# Nanobody substitutions against 5-carboxymethyl-2-hydroxymuconate isomerase

The target was 5-carboxymethyl-2-hydroxymuconate isomerase from Pseudomonadota.

Target sequence: MPHLIIEYSGNLTDFDTSGALKALNQAVAASGQVADTLDIKARAVRQDTYFVGEPGEDQTRHGFVHVTLLLLAGRTPQAKLAISQSLMEVLQTLHYPPSLRVQFSVELRDMERETYGKAFRPASA

Starting nanobody, numbered sequentially along the chain: EVQLVESGGGLVEAGGSLRLSCVASGLTPRTAGMAWFRQVPGQEREFVSHIGLVLGLTYYADSVKGRFTISRDNAKNAMYLQMNELKPDDTAVYYCAAMELYLGELTSPEGYDFWGQGTQVTVSS

Folding the sequences together gives this model.
Amino acid sequence: MPHLIIEYSGNLTDFDTSGALKALNQAVAASGQVADTLDIKARAVRQDTYFVGEPGEDQTRHGFVHVTLLLLAGRTPQAKLAISQSLMEVLQTLHYPPSLRVQFSVELRDMERETYGKAFRPASA
Amino acid sequence: EVQLVESGGGLVEAGGSLRLSCVASGLTPRTAGMAWFRQVPGQEREFVSHIGLVLGLTYYADSVKGRFTISRDNAKNAMYLQMNELKPDDTAVYYCAAMELYLGELTSPEGYDFWGQGTQVTVSS
Repeated sequence: MPHLIIEYSGNLTDFDTSGALKALNQAVAASGQVADTLDIKARAVRQDTYFVGEPGEDQTRHGFVHVTLLLLAGRTPQAKLAISQSLMEVLQTLHYPPSLRVQFSVELRDMERETYGKAFRPASA
Repeated sequence: EVQLVESGGGLVEAGGSLRLSCVASGLTPRTAGMAWFRQVPGQEREFVSHIGLVLGLTYYADSVKGRFTISRDNAKNAMYLQMNELKPDDTAVYYCAAMELYLGELTSPEGYDFWGQGTQVTVSS
């Protein structure tokens, strides 16, 4: 039941969020750690208000992309590390404004199985 | 502990080709990527190419794009650099490096935790 969230600084103009979401979902699917790949739900959230570093830093020169992947608990540390590293590989291949130093981060979080709910409503045409 | 051994360097005429090899031992699931750097005496180590160890995604310095190809043989724990259309400016000692976790920049020597001893490449005009 993976939930993938991209949070990115608003100065990443022309950031291809659709391409990033597709590539990141493909990396999660390729891990072999998700039985039904339709369960992978990804979204991107632009951060219009943000601050990098300390006061005095030139905010026009810094950007960031942070990816959170929420997974139901139970995977091994090695499996989660491989997923985290694959997402980092994807992030570093994407296009960013050349005037910015862009910081990338990936965080995996386990969701509690005993409190997670899931259902679906069939499409009715 | 990760140990890296480079081979395949030598003397080659401009326009020629060389294939470098890096054999790794002690790789763990924490090893995120491998790279080639090069160094001319009196200068800082220069990034050449990087390969991620989970997806195999590659990244190249602009100066070598289209001429160099990084690749990996997972079964042999070996990384290769195919260098084509060599120029005198490619003359350097080439180092294999390995990165534990993506906690640094992939194009910076400071992001790499383990280094080989280097192999000399000399391109004559």

All structures and outcomes here were computed rather than measured, with each design judged at its predicted interface.

## Trial 1: A32S and Y102I

Pairing A32S in CDR1 with Y102I in CDR3 reduced predicted binding relative to the starting design. A32 had rested against target Q85, and Y102 against target Q85, M88 and E89. The variant could not be placed reliably on the target, so its contacts offered no explanation.

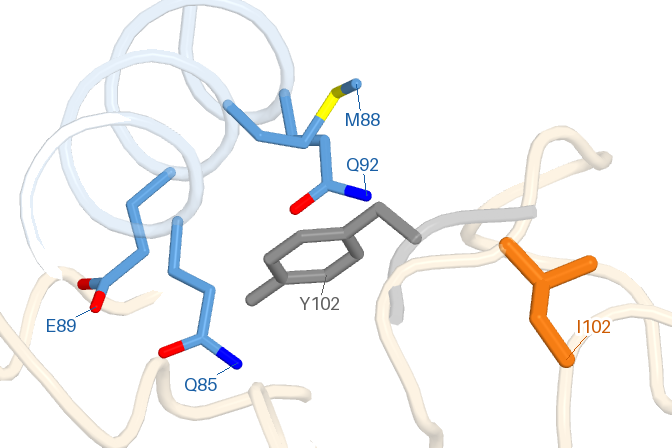
Y102I is shown with the old side chain in gray, the new one in orange, and target Q85, M88, E89 and Q92 in blue. These views use one predicted model apiece and draw its polar contacts as dashes; the text goes by what most predictions agree on, which may be fewer bonds.

## Trial 2: Y102A

With Y102A alone, the modelled interaction got weaker, and the starting design stayed. Tyrosine had spanned Q85, M88 and E89 on the target helix, whereas alanine reached only M88. Binder L57 also lost touch with target T93. A methyl group was probably too small to cover this stretch of helix.

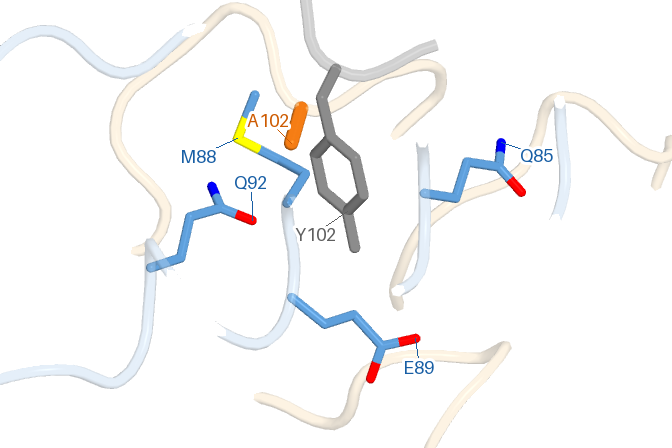
Y102A is shown with target Q85, M88, E89 and Q92.

## Trial 3: V54Y

V54Y in CDR2 improved predicted binding and gave the best design so far. Tyrosine kept valine's contact with target S86 and its backbone hydrogen bond to target E89, while extending to target Q85.

Elsewhere, binder Y59 met target T93, L101 met target Q85, and Y102 formed a backbone hydrogen bond to that glutamine. Binder R30 and A32 let go of Q85. Broader coverage by CDR2 and CDR3 apparently outweighed these CDR1 losses.

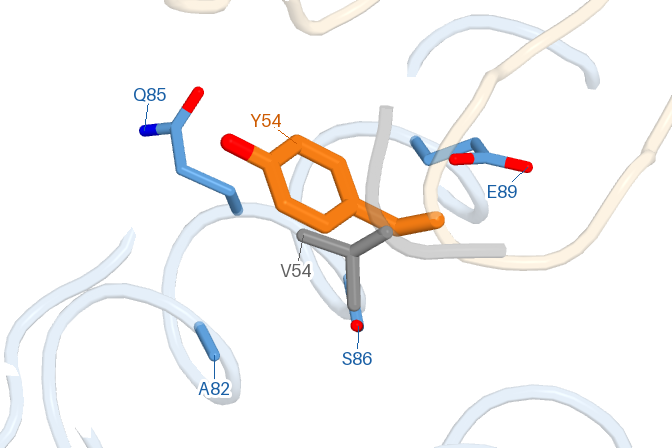
V54Y is shown with target A82, Q85, S86 and E89.

## Trial 4: L101Y

The CDR3 substitution L101Y weakened the modelled interaction and was dropped. Leucine had lain against both L81 and Q85 of the target, but tyrosine touched only L81. The flat, rigid ring may have fitted this spot less well than a branched aliphatic chain.

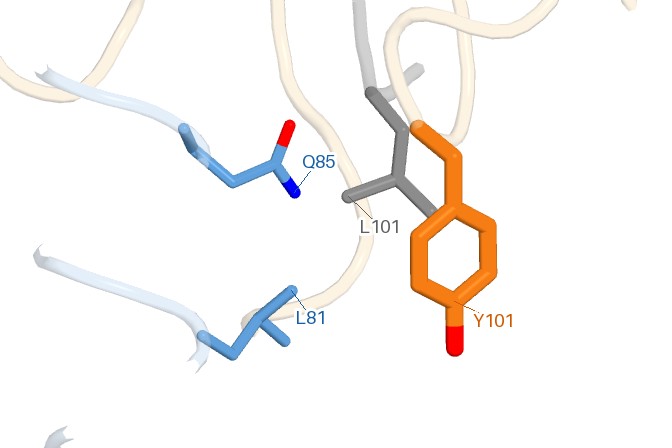
L101Y is shown with target L81 and Q85.

## Trial 5: Y54S and Y102F

Predicted binding was reduced when Y54S and Y102F were combined, so both tyrosines stayed. S54 added hydrogen bonds to target S86 and the backbone of target A82. F102 touched target Q85, M88, E89 and Q92 but lacked the backbone hydrogen bond to Q85.

Binder A32 and L53 gained contacts, while Y59 came away from target T93 and L101 from target L81 and Q85. The new polar bonds may not have repaid that lost packing, though neither substitution could be blamed individually.

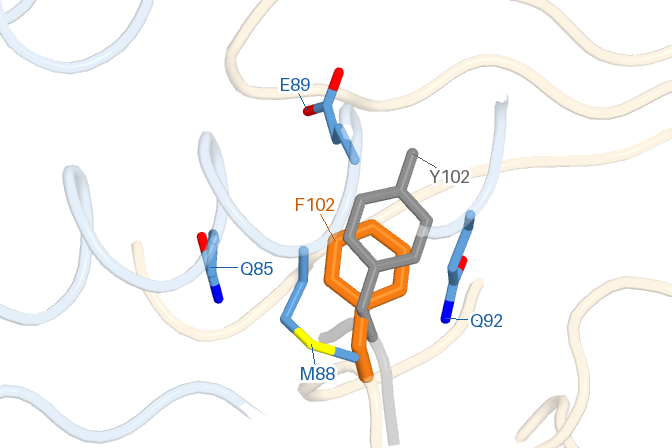
Y102F is shown with target Q85, M88, E89 and Q92.

## Trial 6: L106Q

L106Q in CDR3 made the modelled interaction weaker and was not kept. Leucine had leaned on target Q92 and bonded to it through the backbone. Glutamine still touched Q92, but a side-chain hydrogen bond replaced the backbone one. Binder Y54 gained target A82, while Y59 lost target T93. Stripping water from the amide may have cost more than its bond returned.

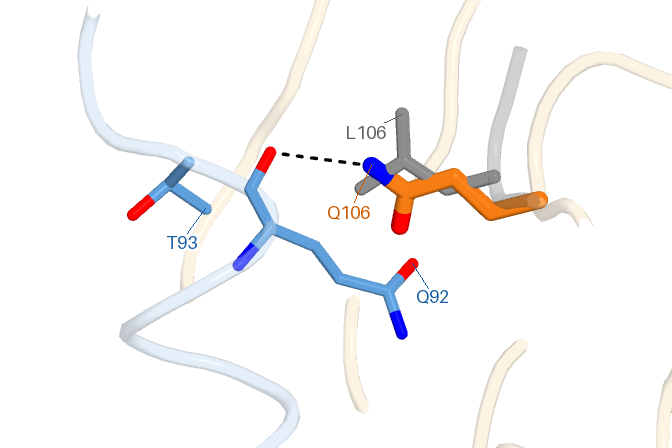
L106Q is shown with target Q92 and T93.

## Trial 7: L106I

L106I made the modelled interaction much stronger and joined V54Y in the best design so far. Like leucine, isoleucine sat against target Q92 and made a backbone hydrogen bond to it, so the contacts did not explain the gain. Branching closer to the backbone might have steadied the loop.

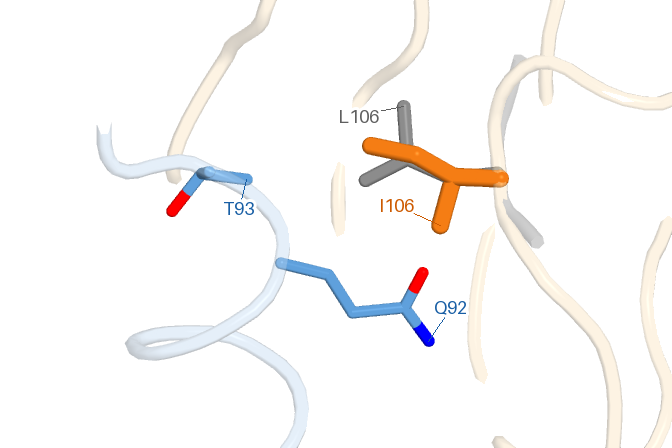
L106I is shown with target Q92 and T93.

## Trial 8: E105S

Predicted binding was essentially unchanged by E105S in CDR3, and glutamate stayed. Both residues only grazed target Q92, which suggested that the charge contributed little in this design.

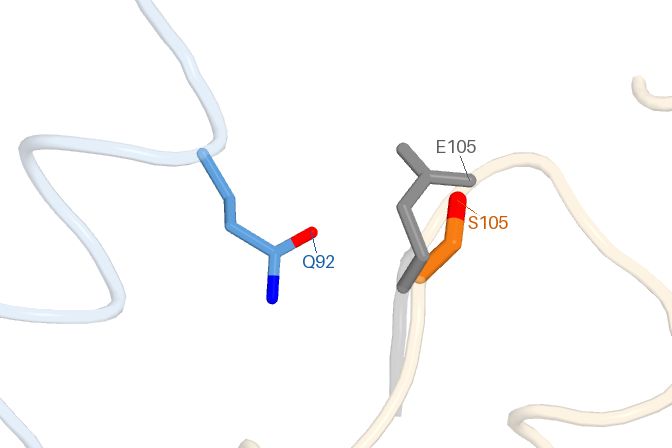
E105S is shown with target Q92.

## Trial 9: Y54F and Y102V

Together, Y54F and Y102V sharply reduced predicted binding and were discarded. F54 gained target A82 but lost S86. V102 kept target M88 and reached Q92, but no longer packed against Q85 or E89. Both positions retained their backbone hydrogen bonds.

Binder L57 also lost target T93, Y59 lost target H95, and I106 lost its backbone bond to target Q92. Both loops seemed to sit less snugly, but the substitutions' separate effects were unknown.

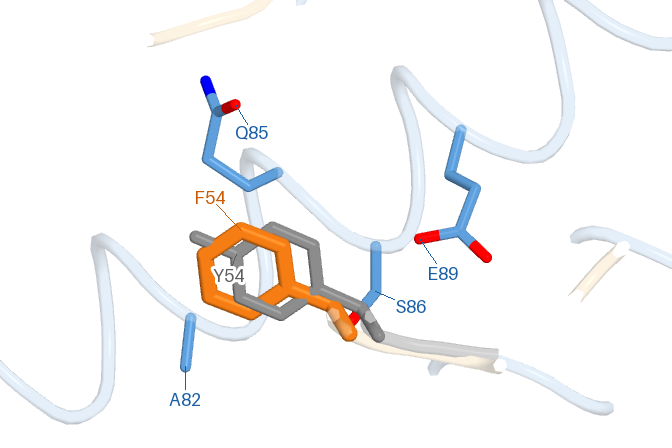
Y54F is shown with target A82, Q85, S86 and E89.

## Trial 10: L57R

After L57R in CDR2, the modelled interaction was about as strong as before, so leucine remained. Arginine preserved the packing against target E89, V90 and T93 and the backbone bond to E89, adding a hydrogen bond to T93. Its long carbon stem plausibly stood in for leucine, while the extra bond brought no clear benefit.

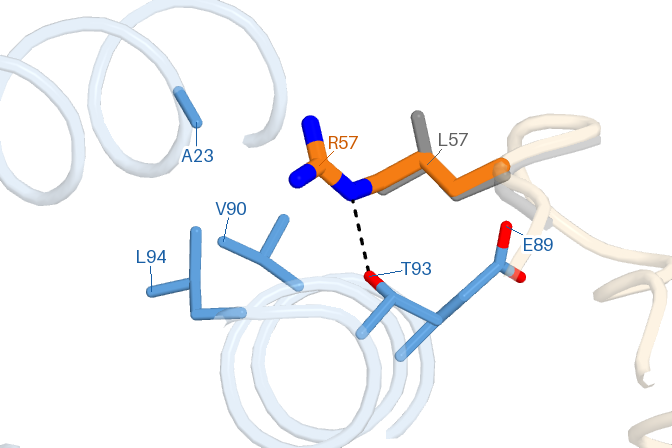
L57R is shown with target A23, E89, V90, T93 and L94.

## Trial 11: L53I and L57G

The CDR2 pair L53I and L57G left the modelled interaction far weaker and was rejected. L53 had only brushed target E89, whereas L57 had covered target E89, V90 and T93. No dependable bound arrangement emerged for the variant. Glycine would remove that side-chain packing and could loosen the loop, although L53I may also have contributed.

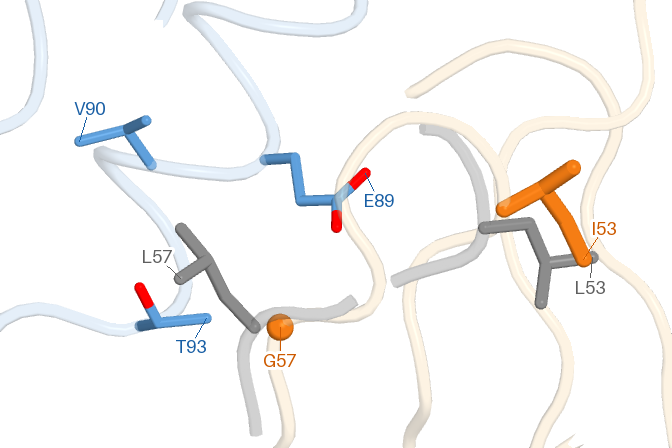
L57G and L53I are shown with target E89, V90 and T93.

## Trial 12: G104Q

G104Q in CDR3 reduced predicted binding, so glycine was retained. The backbone hydrogen bond to target Q92 survived, and binder K65 gained a hydrogen bond to target H95, leaving the decline unexplained by contacts. The loop may have needed a backbone shape that glycine adopts more easily.

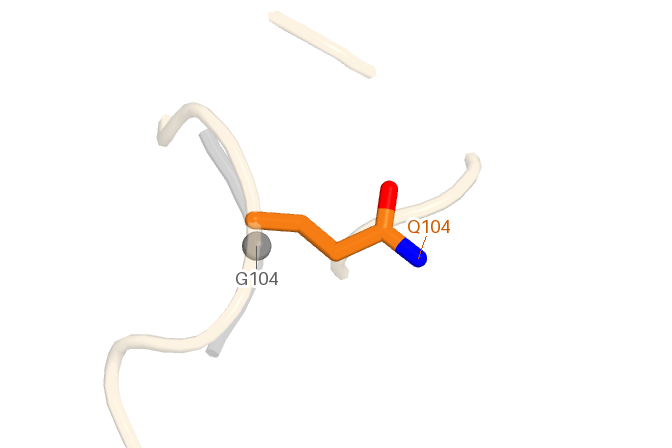
G104Q is shown with no target residue near enough to draw.

## Trial 13: L53F and L57R

Predicted binding improved with L53F and L57R together, and both entered the best design so far. Where L53 had scarcely reached target E89, F53 made a backbone hydrogen bond to it. R57 again added a hydrogen bond to target T93, and binder Y54 picked up target A82.

L57R alone had made little difference on the same background, which pointed to L53F, either by itself or in cooperation with arginine. Since the bond to E89 came from the backbone, the ring probably helped by positioning the loop.

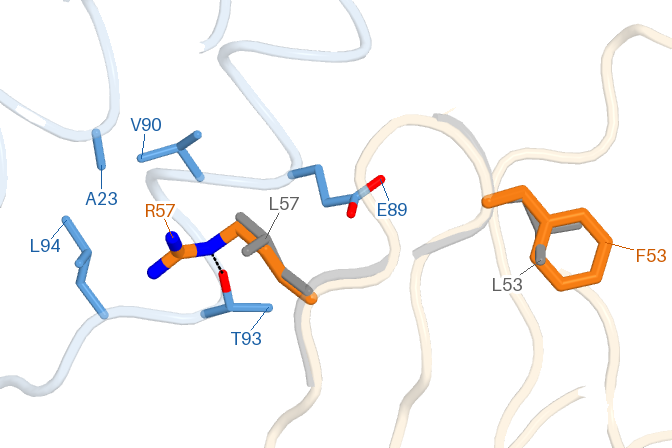
L57R and L53F are shown with target A23, E89, V90, T93 and L94.

## Trial 14: G104L

The modelled interaction got weaker with G104L, which was set aside. Leucine kept the backbone bond to target Q92 without adding packing, and binder F53 lost its bond to target E89. A polar and a hydrophobic replacement had now both fallen short, consistent with a conformational preference for glycine.

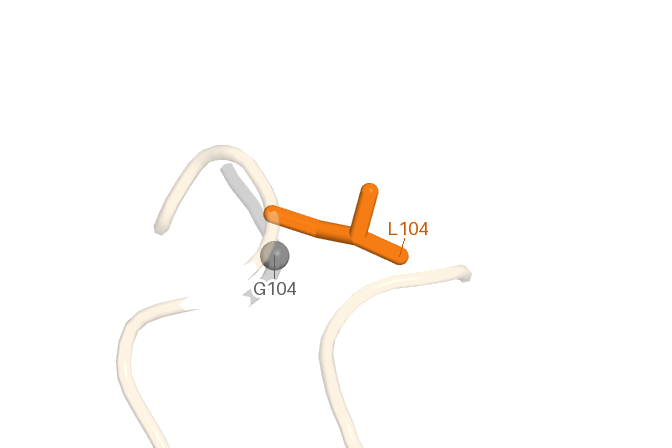
G104L is shown with no target residue near enough to draw.

## Trial 15: E105S

Tried on the updated design, E105S again left predicted binding about the same and was not adopted. Glutamate had skimmed target Q92 and F104, and serine skimmed only Q92. Such marginal contact apparently mattered little.

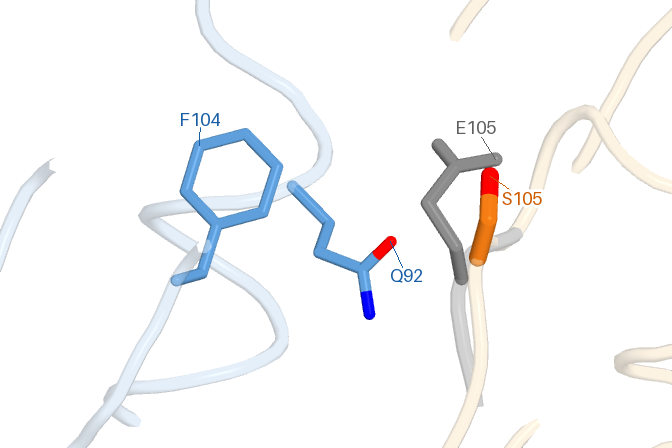
E105S is shown with target Q92 and F104.

## Trial 16: Y54K

Y54K reduced predicted binding, so tyrosine stayed. Lysine maintained contact with target Q85 and S86 and the backbone bond to E89, but missed A82. Binder F53 also lost its bond to target E89. A flexible chain seemed a poor substitute for the broad ring, even with a positive charge near that glutamate.

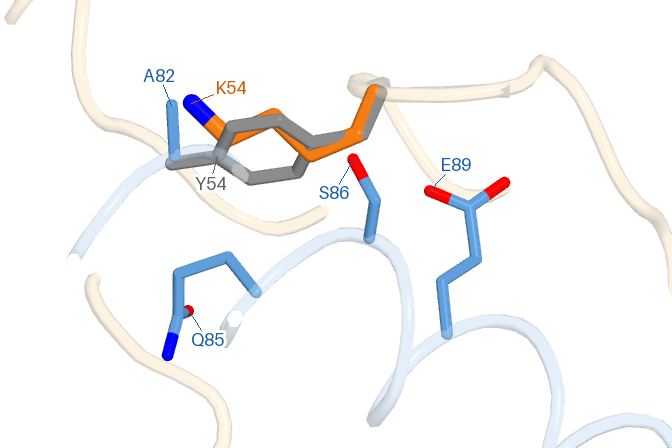
Y54K is shown with target A82, Q85, S86 and E89.

## Trial 17: Y54D

With Y54D, the modelled interaction became much weaker, and the substitution was discarded. Aspartate hydrogen-bonded to the backbone of target S86 but gave up target A82 and Q85. Its own backbone still bonded to target E89, though binder F53's no longer did. The new carboxylate also lay close to E89, so repulsion probably compounded the lost packing.

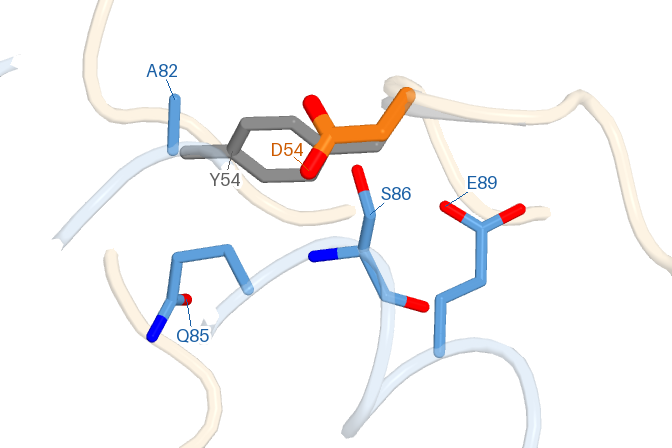
Y54D is shown with target A82, Q85, S86 and E89.

## The final design: L53F, V54Y, L57R and L106I

The overall best design came from trial 13. Its interface was confidently modelled, and its predicted binding was greatly improved over the start.

Final sequence: EVQLVESGGGLVEAGGSLRLSCVASGLTPRTAGMAWFRQVPGQEREFVSHIGFYLGRTYYADSVKGRFTISRDNAKNAMYLQMNELKPDDTAVYYCAAMELYLGEITSPEGYDFWGQGTQVTVSS

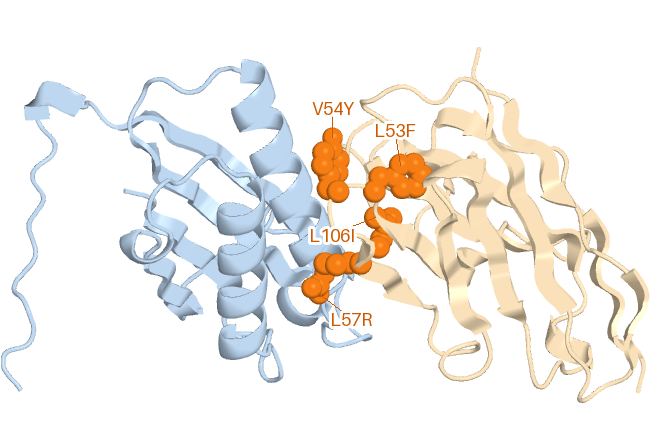
The final complex is shown with the target in pale blue, the binder in pale orange, and side chains that differ from the start as orange spheres.

## What this target wants from a binder

The predictions favored CDR2 and CDR3 lying along the target's helical surface from L81 to T93. Target E89 was the hub, receiving backbone hydrogen bonds from binder positions 53 through 57. Tyrosine was preferred at binder 54, where it covered target A82, Q85 and S86. Position 57 suited a long side chain, either leucine or arginine, and phenylalanine at 53 helped alongside R57. Binder Y59 extended the interface to target T93 and H95.

In CDR3, the predictions favored leucine at 101 against target L81 and Q85, and tyrosine at 102 across target Q85, M88 and E89. Near target Q92, they preferred glycine at 104 and especially isoleucine at 106, while 105 accepted glutamate or serine.

The models argued against an acidic residue at binder 54 and, less strongly, lysine there. Other changes to avoid were shrinking 102 to alanine, putting tyrosine at 101, replacing glycine at 104 with a bulky residue, and trading the hydrophobic side chain at 106 for glutamine.